User: The target is the ribonuclease VapC from Pseudomonadota: MSAVATVPNLPTGRRYLLDTNIVSHVIRAKDASLLARVAQTPMGRIAISSVSLAELEYGWQRAGRPPGLRLRIDAFVQRVDVLVWNDDVARCHGEVRAAWEARGVSLADLDMMIAAHAVAMDCILVSRDQAFGHVPDRLVLEVW

The starting design is a 63-residue minibinder: MKVTDEEIRRAYALFSFAFPGVVSEEAYVRSWREGLKSPEAEAIKRRRYEGLERIYRRARRSQ

This is the structural model for those sequences.
């Protein structure tokens, strides 16, 4: 089932989609206030893209599969929605990426995919990366 | 199928094993209670609770 269909009775407010760097800070316990905010947010309001999960899994393998990090990734993933980067998201990505690049936006490929995911799913993107602030429209951004 | 208050408190203990000192039990329990409240949402919460127990058991066996 697509990410759109994984949360029946979707909240009336927008969900938060955390970018990969935010998730990494939470999992590595590098920011106590950020971690507390994520852990206190009501069930169903926090999501990550399957693209971000892919990056976390790669990072775990590259780090030599540390068991402590494995536990934290698994426990975190059980708490949040993992939204599938599906064909509807792909169509949105093509549209918004072309429009944004024509207006001079420069994002890394995976960041572009995550931004498009937030747009496709009507999520608030949560990030500290200033590059997302140059996106001219359709992307709703918050800094946590 | 609804996750009980006792199960939510156990979920806190399991979560805190992974992330010690992150959040108070009260705030964590509140996040479960204030989440989506439909039969479909309760099934999601049930799966998440069971997933946490599975992760915890696996981590302890690997030691």
């Amino acid at each position: 089932m697509s990410a759109v269909a994984t949360v029946p009775n979707l909240p009336t407010g927008r969900r938060y989609l955390l970018d990969t760097n935010i998730v990494s800070h939470v999992i590595r316990a590098k920011d106590a206030s950020l971690l507390a905010r994520v852990a206190q947010t009501p069930m169903g309001r926090i999501a990550i893209s399957s693209v971000s999960l892919a990056e976390l899994e790669y990072g775990w393998q590259r780090a030599g599969r540390p068991p402590g990090l494995r536990l934290r990734i698994d426990a975190f993933v059980q708490r949040v929605d993992v939204l599938v980067w599906n064909d509807d998201v792909a169509r949105c990505h093509g549209e918004v990426r072309a429009a944004w690049e024509a207006r001079g936006v420069s994002l890394a490929d995976l960041d572009m995919m995550i931004a498009a995911h937030a747009v496709a799913m009507d999520c608030i993107l949560v990030s500290r990366d200033q590059a997302f602030g140059h996106v001219p429209d359709r992307l709703v951004l918050e800094v946590w | 199928m609804k996750v009980t208050d006792e199960e939510i408190r156990r979920a806190y203990a399991l979560f805190s094993f992974a992330f010690p000192g992150v959040v108070s039990e009260e705030a964590y329990v509140r996040s479960w209670r204030e989440g989506l409240k439909s039969p479909e949402a309760e099934a999601i919460k049930r799966r998440r609770y069971e997933g946490l127990e599975r992760i915890y058991r696996r981590a302890r066996r690997s030691q």

How does it sit?

Advisor: Every structure and binding effect described here is computed, not measured. The binder's first helix and following loop lay Phe15, Phe17, Ala18, Phe19, Val22 and Val23 against a largely nonpolar target surface including Leu35, Ala39 and Leu71. Its second helix meets the target's Gln40, Pro42 and Met43. Its third runs along the target's Asp74 to Asp81, forming salt bridges through Arg48 and Arg58.

User: What does Phe17Ile/Ile55Met do to the binder? Phe17 rests on the target's Leu71, and Ile55 on its Asp74 and Gln78.

Advisor: Predicted binding is essentially unchanged, so the start remains the working design. Ile17 only grazes Leu71, Met55 trades Gln78 for the target's Ala75, and the binder's Ala18 gains packing against the target's Arg72. Gains and losses may cancel.

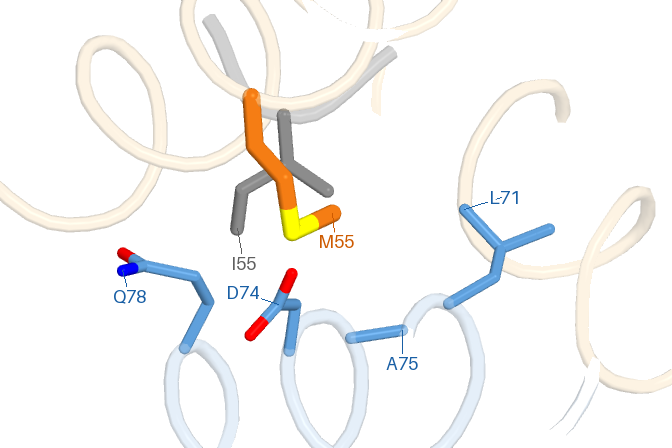
Ile55Met near Leu71, Asp74, Ala75 and Gln78, with the old side chain gray, the new one orange and target residues blue. Each close-up shows one of several predicted models, with close polar atoms joined by dashes; the text follows the consensus of the predictions, so the two can differ.

User: And Ile44Thr, where the third helix has no lasting target contact?

Advisor: It performs about the same in silico and is not kept. Threonine makes no contact either, which probably explains the indifference.

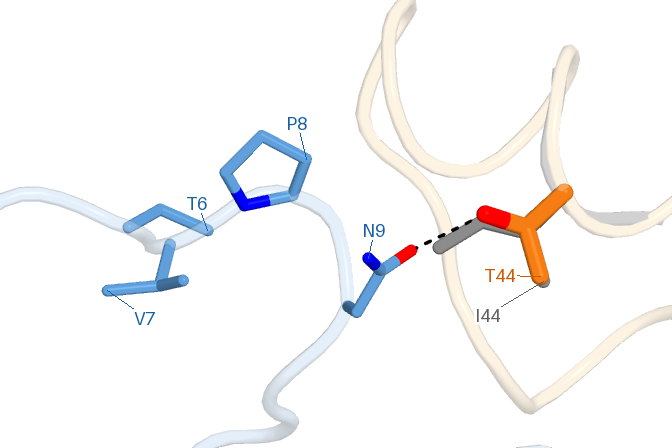
Ile44Thr with the target's Thr6, Val7, Pro8 and Asn9.

User: What about Ala18Tyr/Ser31Glu/Arg48Trp? Ala18 touches the target's Leu71 and hydrogen-bonds through backbone to Arg72. Ser31 lies against its Gln40 and bonds to Met43 and Arg79. Arg48 touches its Met43, bonds to the backbone from Gln78 to Val80, and pairs with Asp81.

Advisor: This mutant is far less likely to bind, by the model, and has no reliable placement. Three hydrogen-bonding sites receive larger side chains, so crowding is plausible, but no single swap can be blamed.

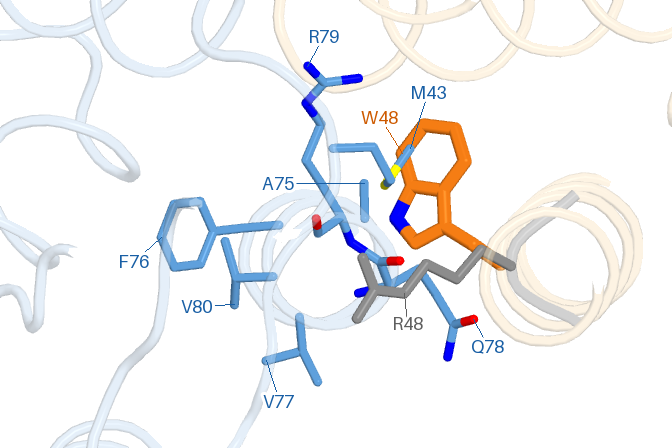
Arg48Trp laid onto the earlier design's pose, near the target's Met43 and Ala75 to Val80.

User: Suppose that same Arg48 changes alone, as Arg48Lys?

Advisor: Predicted binding holds roughly level, and the working design stays. Lysine loses the salt bridge to the target's Asp81, but still lies against Met43 and Gln78 and bonds to the backbone of Val77 and Val80. A long, positive side chain reaching backbone oxygens seems sufficient.

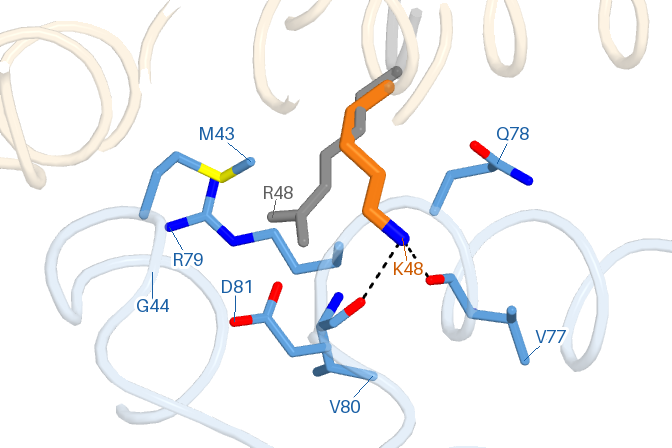
Arg48Lys beside the target's Met43, Val77, Gln78, Val80 and Asp81.

User: How does Tyr28Ile/Ser31Gln fare? Tyr28 brushes the target's Ala39 and Arg79, while Ser31 bonds to its Met43 and Arg79.

Advisor: It is a much poorer predicted binder, with no dependable pose. Glutamine may be too long where serine approaches the target's backbone, though losing the tyrosine could also matter.

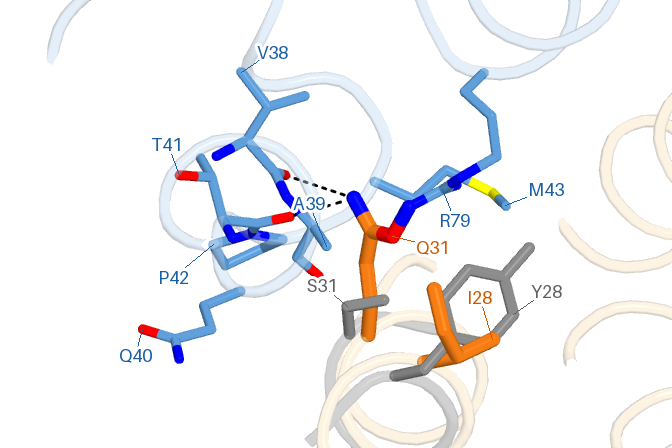
Ser31Gln and Tyr28Ile near the target's Ala39, Gln40, Met43 and Arg79.

User: And Ala11Pro/Leu36Ser/Ser38Asn? Ala11 has no steady partner, Leu36 touches the target's Pro11 and shares a backbone bond with its Met43, and Ser38 touches its Asn9.

Advisor: Predicted binding is reduced, and the placement becomes uncertain. Proline may disrupt the first helix, and serine offers less nonpolar surface than leucine, but these effects cannot be separated.

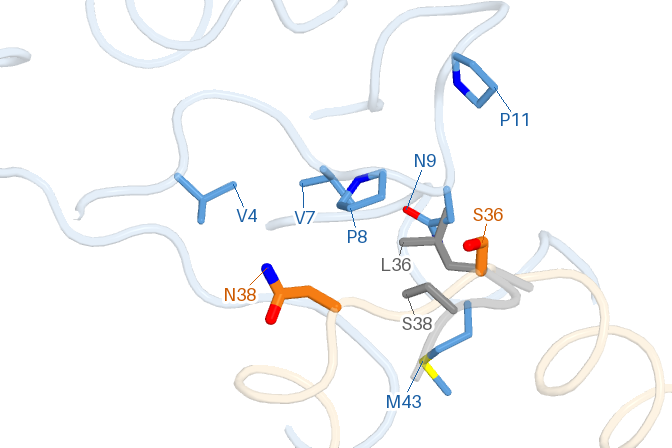
Leu36Ser and Ser38Asn near the target's Asn9, Pro11 and Met43.

User: What of Ala18Phe/Glu34Gln/Ala59Pro? Ala18 sits against the target's Leu71 and Arg72, Glu34 against its Pro42, and Ala59 just reaches its Leu71.

Advisor: The mutant underperforms in silico, without settling into a trustworthy pose. A ring at 18 may not fit so near the target's helix, or proline may distort the end of the binder's third helix.

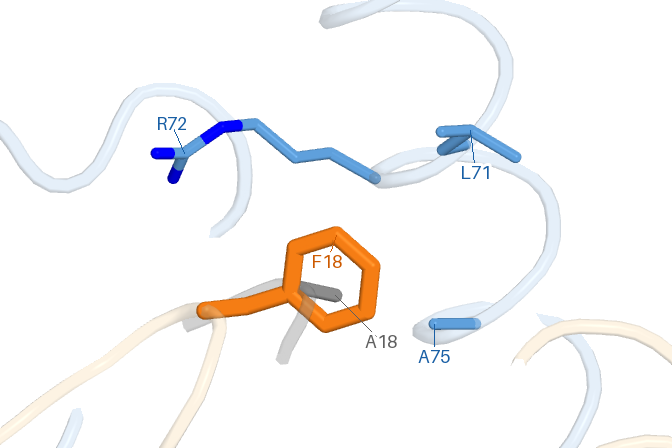
Ala18Phe beside the target's Leu71, Arg72 and Ala75.

User: What does Ser16Thr do? This first-helix serine has no regular contact with the target.

Advisor: Predicted binding is improved, and this becomes the working design. Threonine makes no steady contact either, so the interface does not explain the gain. Its extra methyl group might help the binder's own packing.

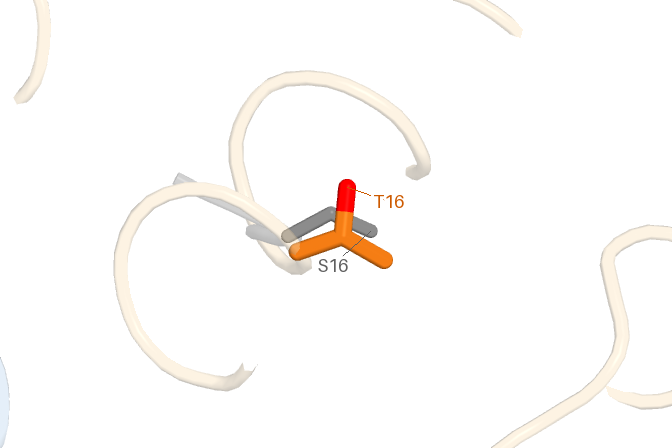
Ser16Thr, with no target residue close enough to draw.

User: And Phe19Met/Gly51Ser? Phe19, in the loop, nestles against the target's Ile27, Leu35 and Arg72, while Gly51 skims its Gln78.

Advisor: It is a poorer predicted binder than the working design. Met19 keeps those partners and adds the target's Ala75 and Phe76, while Ser51 still only skims Gln78. Touching more residues need not mean fitting better: a rigid ring may suit this patch, or serine may be unwelcome at 51.

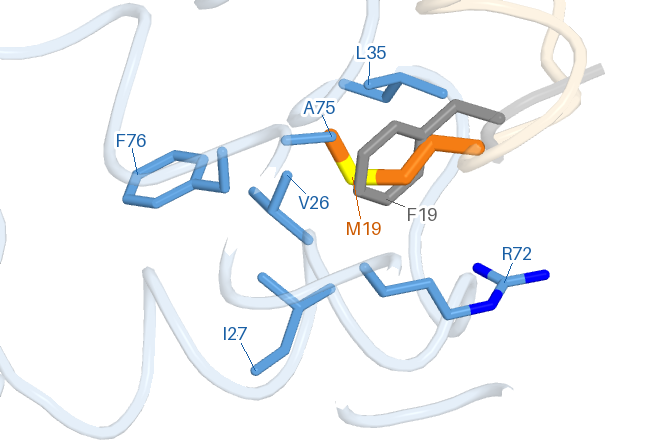
Phe19Met among the target's Ile27, Leu35, Arg72, Ala75 and Phe76.

User: What about Tyr28Met, given the tyrosine's light touch on the target's Ala39 and Arg79?

Advisor: The mutant is less likely to bind, by the model. Methionine brushes only Ala39. So small a contact change explains little, and the ring may also support the binder's fold.

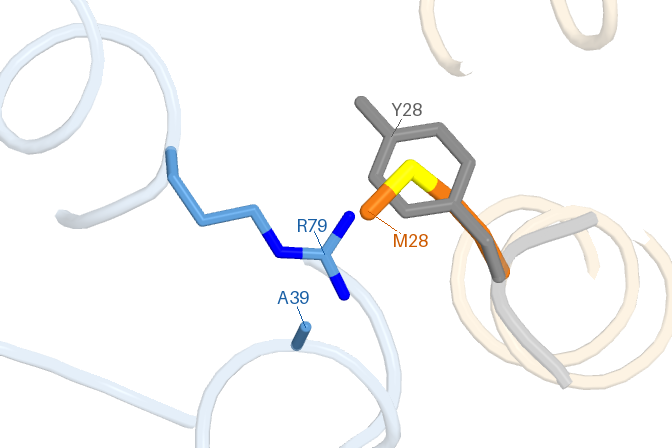
Tyr28Met near the target's Ala39 and Arg79.

User: How about Asp5Glu/Lys45Leu/Ile55Val? Asp5 has no stable contact, Lys45 now only grazes the target's Met43, and Ile55 lies on its Asp74 and Gln78.

Advisor: This outperforms the working design in silico, and all three swaps carry forward. Leu45 settles against Met43, Val55 keeps Asp74, and Glu5 stays off the interface. Backbone bonds from the binder's Leu36 to Met43 and from its Arg48 to the target's Arg79 disappear. Nonpolar leucine beside methionine plausibly helps, though no swap is isolated.

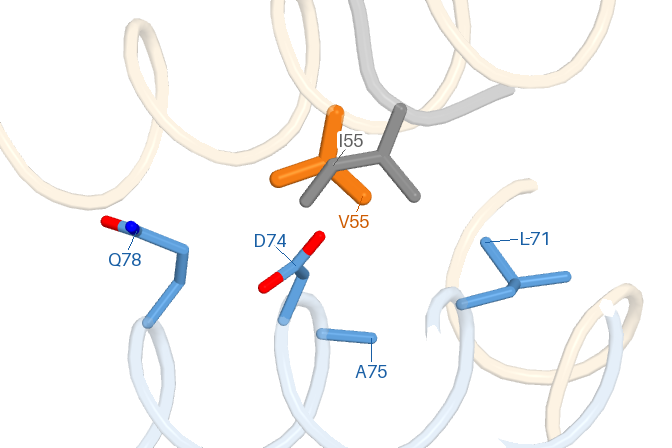
Ile55Val near the target's Leu71, Asp74, Ala75 and Gln78.

User: And Gly35Ser/Lys37Gly in the second helix? Gly35 lightly meets the target's Pro42 and Met43, and Lys37 has no steady partner.

Advisor: Predicted binding is reduced. Ser35 touches Met43 and bonds to its backbone, and the binder's Phe15 gains the target's Leu35, but the binder's Ser31 loses its backbone bond to Met43. One bond may simply displace another, while Gly37, still without contacts, could loosen the helix.

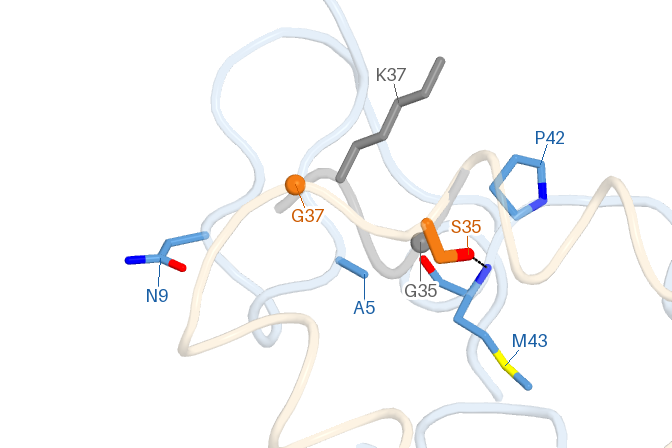
Gly35Ser and Lys37Gly near the target's Asn9, Pro42 and Met43.

User: What happens with Val23Tyr/Arg47Leu/Val55Arg? Val23 rests on the target's Ala39 and Gln40, Arg47 grazes its Gln78, and Val55 touches its Asp74.

Advisor: It underperforms badly in silico, and the model cannot place it with confidence. Arginine near Asp74 looks complementary, but both valines give way to much bulkier residues, which may crowd the interface.

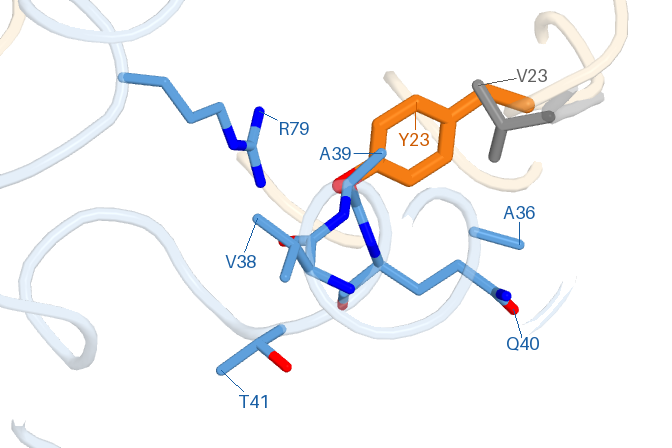
Val23Tyr laid onto the earlier design's pose, near the target's Ala36, Ala39, Gln40 and Arg79.

User: And Phe17Met/Phe19Tyr/Gly35Ile? Phe17 touches the target's Leu71, Phe19 its Leu35 patch, and Gly35 the edge of its Pro42 and Met43.

Advisor: Predicted binding is greatly reduced, with no clear pose. Tyrosine could push a hydroxyl into a nonpolar patch, and isoleucine may lack room at 35. Either remains a guess.

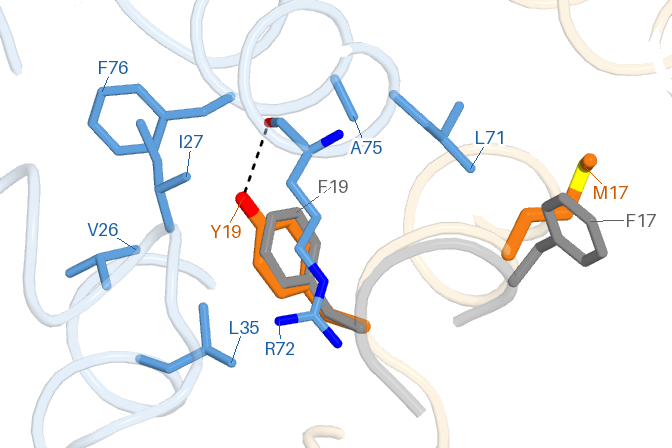
Phe19Tyr and Phe17Met near the target's Ile27, Leu35, Leu71, Arg72 and Phe76.

User: What about Arg48Gly? The arginine currently touches the target's Met43 and Gln78, bonds to the Val80 backbone and pairs with Asp81.

Advisor: The result is a far poorer predicted binder. Glycine scarcely reaches Gln78 and the binder shifts, its Phe15 picking up the target's Leu35 and Arg79, and its Ala18 packing against Arg72. Since lysine is tolerated, the likely loss is the long, positive anchor rather than the salt bridge alone. Glycine may also weaken the helix.

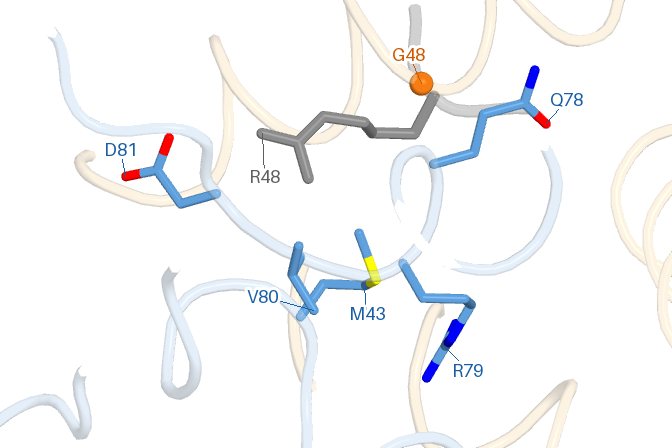
Arg48Gly near the target's Met43, Gln78, Val80 and Asp81.

User: And Ala13Val/Ala43Glu/Arg48Lys? Neither alanine has a steady target contact, and Arg48 has those just described.

Advisor: This mutant is more likely to bind, by the model, and becomes the working design. Lys48 again touches the target's Met43 and Gln78 and bonds to the Val77 and Val80 backbone, while the binder's Phe15 gains the target's Arg79. Val13 and Glu43 make no lasting contacts. Lysine alone is neutral in the starting design, so the gain may come from the other swaps or the combination.

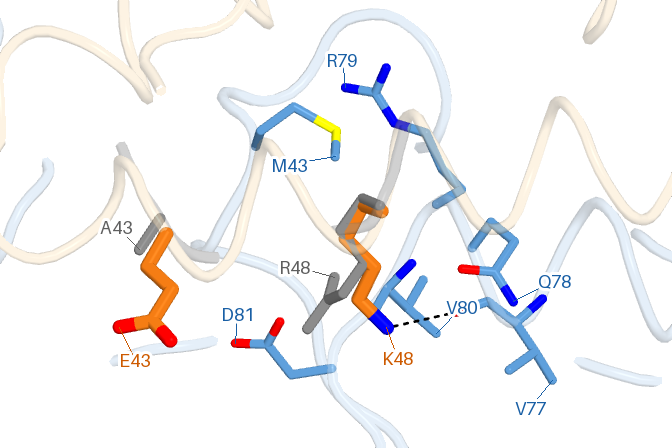
Arg48Lys and Ala43Glu with the target's Met43, Val77, Gln78 and Val80.

User: What of Leu14Tyr/Ser62Glu, in the first and third helices, where neither residue holds a target contact?

Advisor: It is a better predicted binder, and both swaps are kept. Neither new residue engages the target steadily, so contacts leave this gain unexplained.

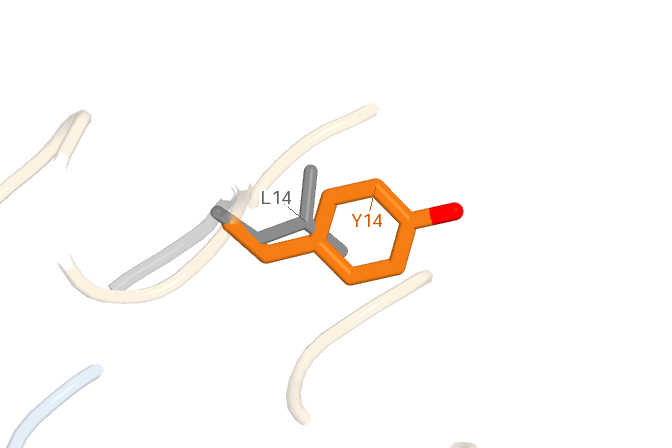
Leu14Tyr, with no target residue near enough to show.

User: How does Ala27Gln/Glu40Gln/Leu52Tyr fare? Ala27 touches the target's Gln40, Glu40 has no regular partner, and Leu52 lies on the target's Ala75 and Gln78.

Advisor: Predicted binding is sharply reduced. The binder's Gln27 keeps its contact and position 40 gains none, but Tyr52 loses Ala75. The binder's Ala18 loses its bond to the target's Arg72, Phe19 leaves Phe76 for Ala75, and Lys48 leaves Met43. New packing by Ala18 on Arg72 and Val23 on Ala36 apparently cannot compensate. Added bulk at 52 or 27 may unsettle the fit.

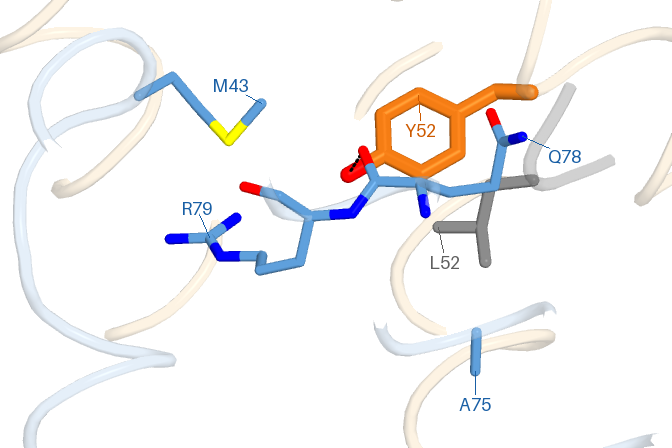
Leu52Tyr near the target's Met43, Ala75, Gln78 and Arg79.

User: And Phe19Thr/Ser31Trp/Trp32Ile? Phe19 now touches the target's Leu35, Arg72 and Phe76, Ser31 bonds to its Met43 and Arg79, and Trp32 rests on Met43.

Advisor: It is much less likely to bind, by the model, and no convincing pose emerges. Two aromatic contacts shrink while a large ring enters serine's close approach to the target. Any of these could be responsible.

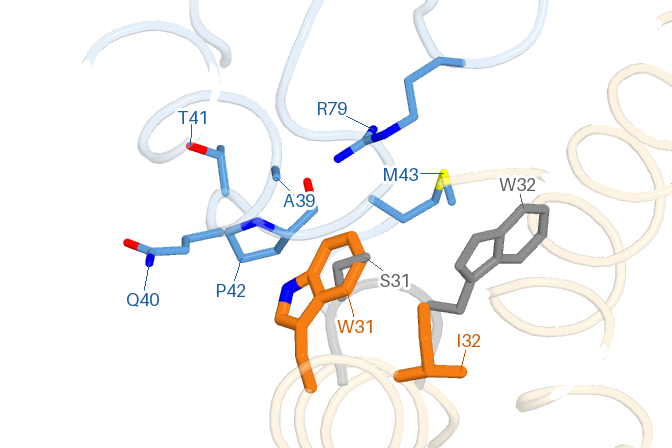
Ser31Trp and Trp32Ile near the target's Gln40, Pro42, Met43 and Arg79.

User: Which design is best overall?

Advisor: The working design that includes Leu14Tyr/Ser62Glu: MKVTEEEIRRAYVYFTFAFPGVVSEEAYVRSWREGLKSPEAEEILRRKYEGLERVYRRARREQ

It carries Asp5Glu/Ala13Val/Leu14Tyr/Ser16Thr/Ala43Glu/Lys45Leu/Arg48Lys/Ile55Val/Ser62Glu. It is a far better predicted binder than the start, with a confidently modelled interface, although only positions 45, 48 and 55 among these steadily touch the target.

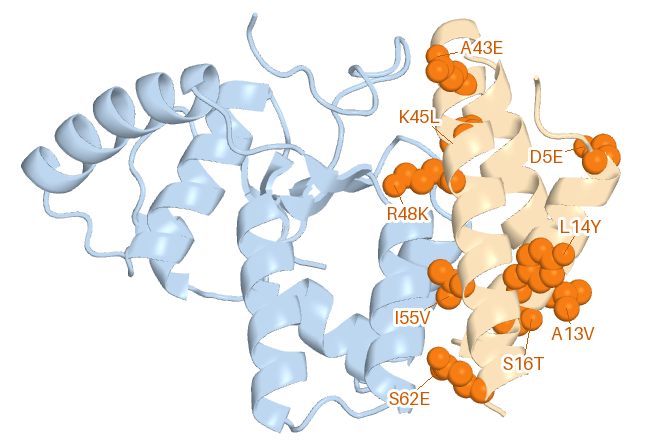
The final complex, with the target pale blue, the binder pale orange and changed side chains as orange spheres.

User: So what does this target want from a binder?

Advisor: The predictions favor nonpolar cover for the target's Leu35, Ala39, Leu71 and Phe76, supplied by the binder's Phe15, Phe17, Phe19, Val22 and Val23, and for its Met43, supplied by Trp32 and Leu45. Binder position 48 suits a long, positive side chain, arginine or lysine, reaching the backbone around the target's Val80. Leu52 and Val55 fit along the target's Asp74 to Gln78, with Arg58 pairing with Asp74.

They also favor small residues at the close approaches, Ala18, Ser31 and Gly35, and retaining Phe19 and Tyr28. Avoid glycine at 48, and be wary of helix prolines or extra bulk at 23, 27 and 52. Apart from the single swaps at 28 and 48, these cautions rest on combined swaps and are tentative. Positions off the interface deserve attention too, since predicted binding can improve without any new contact.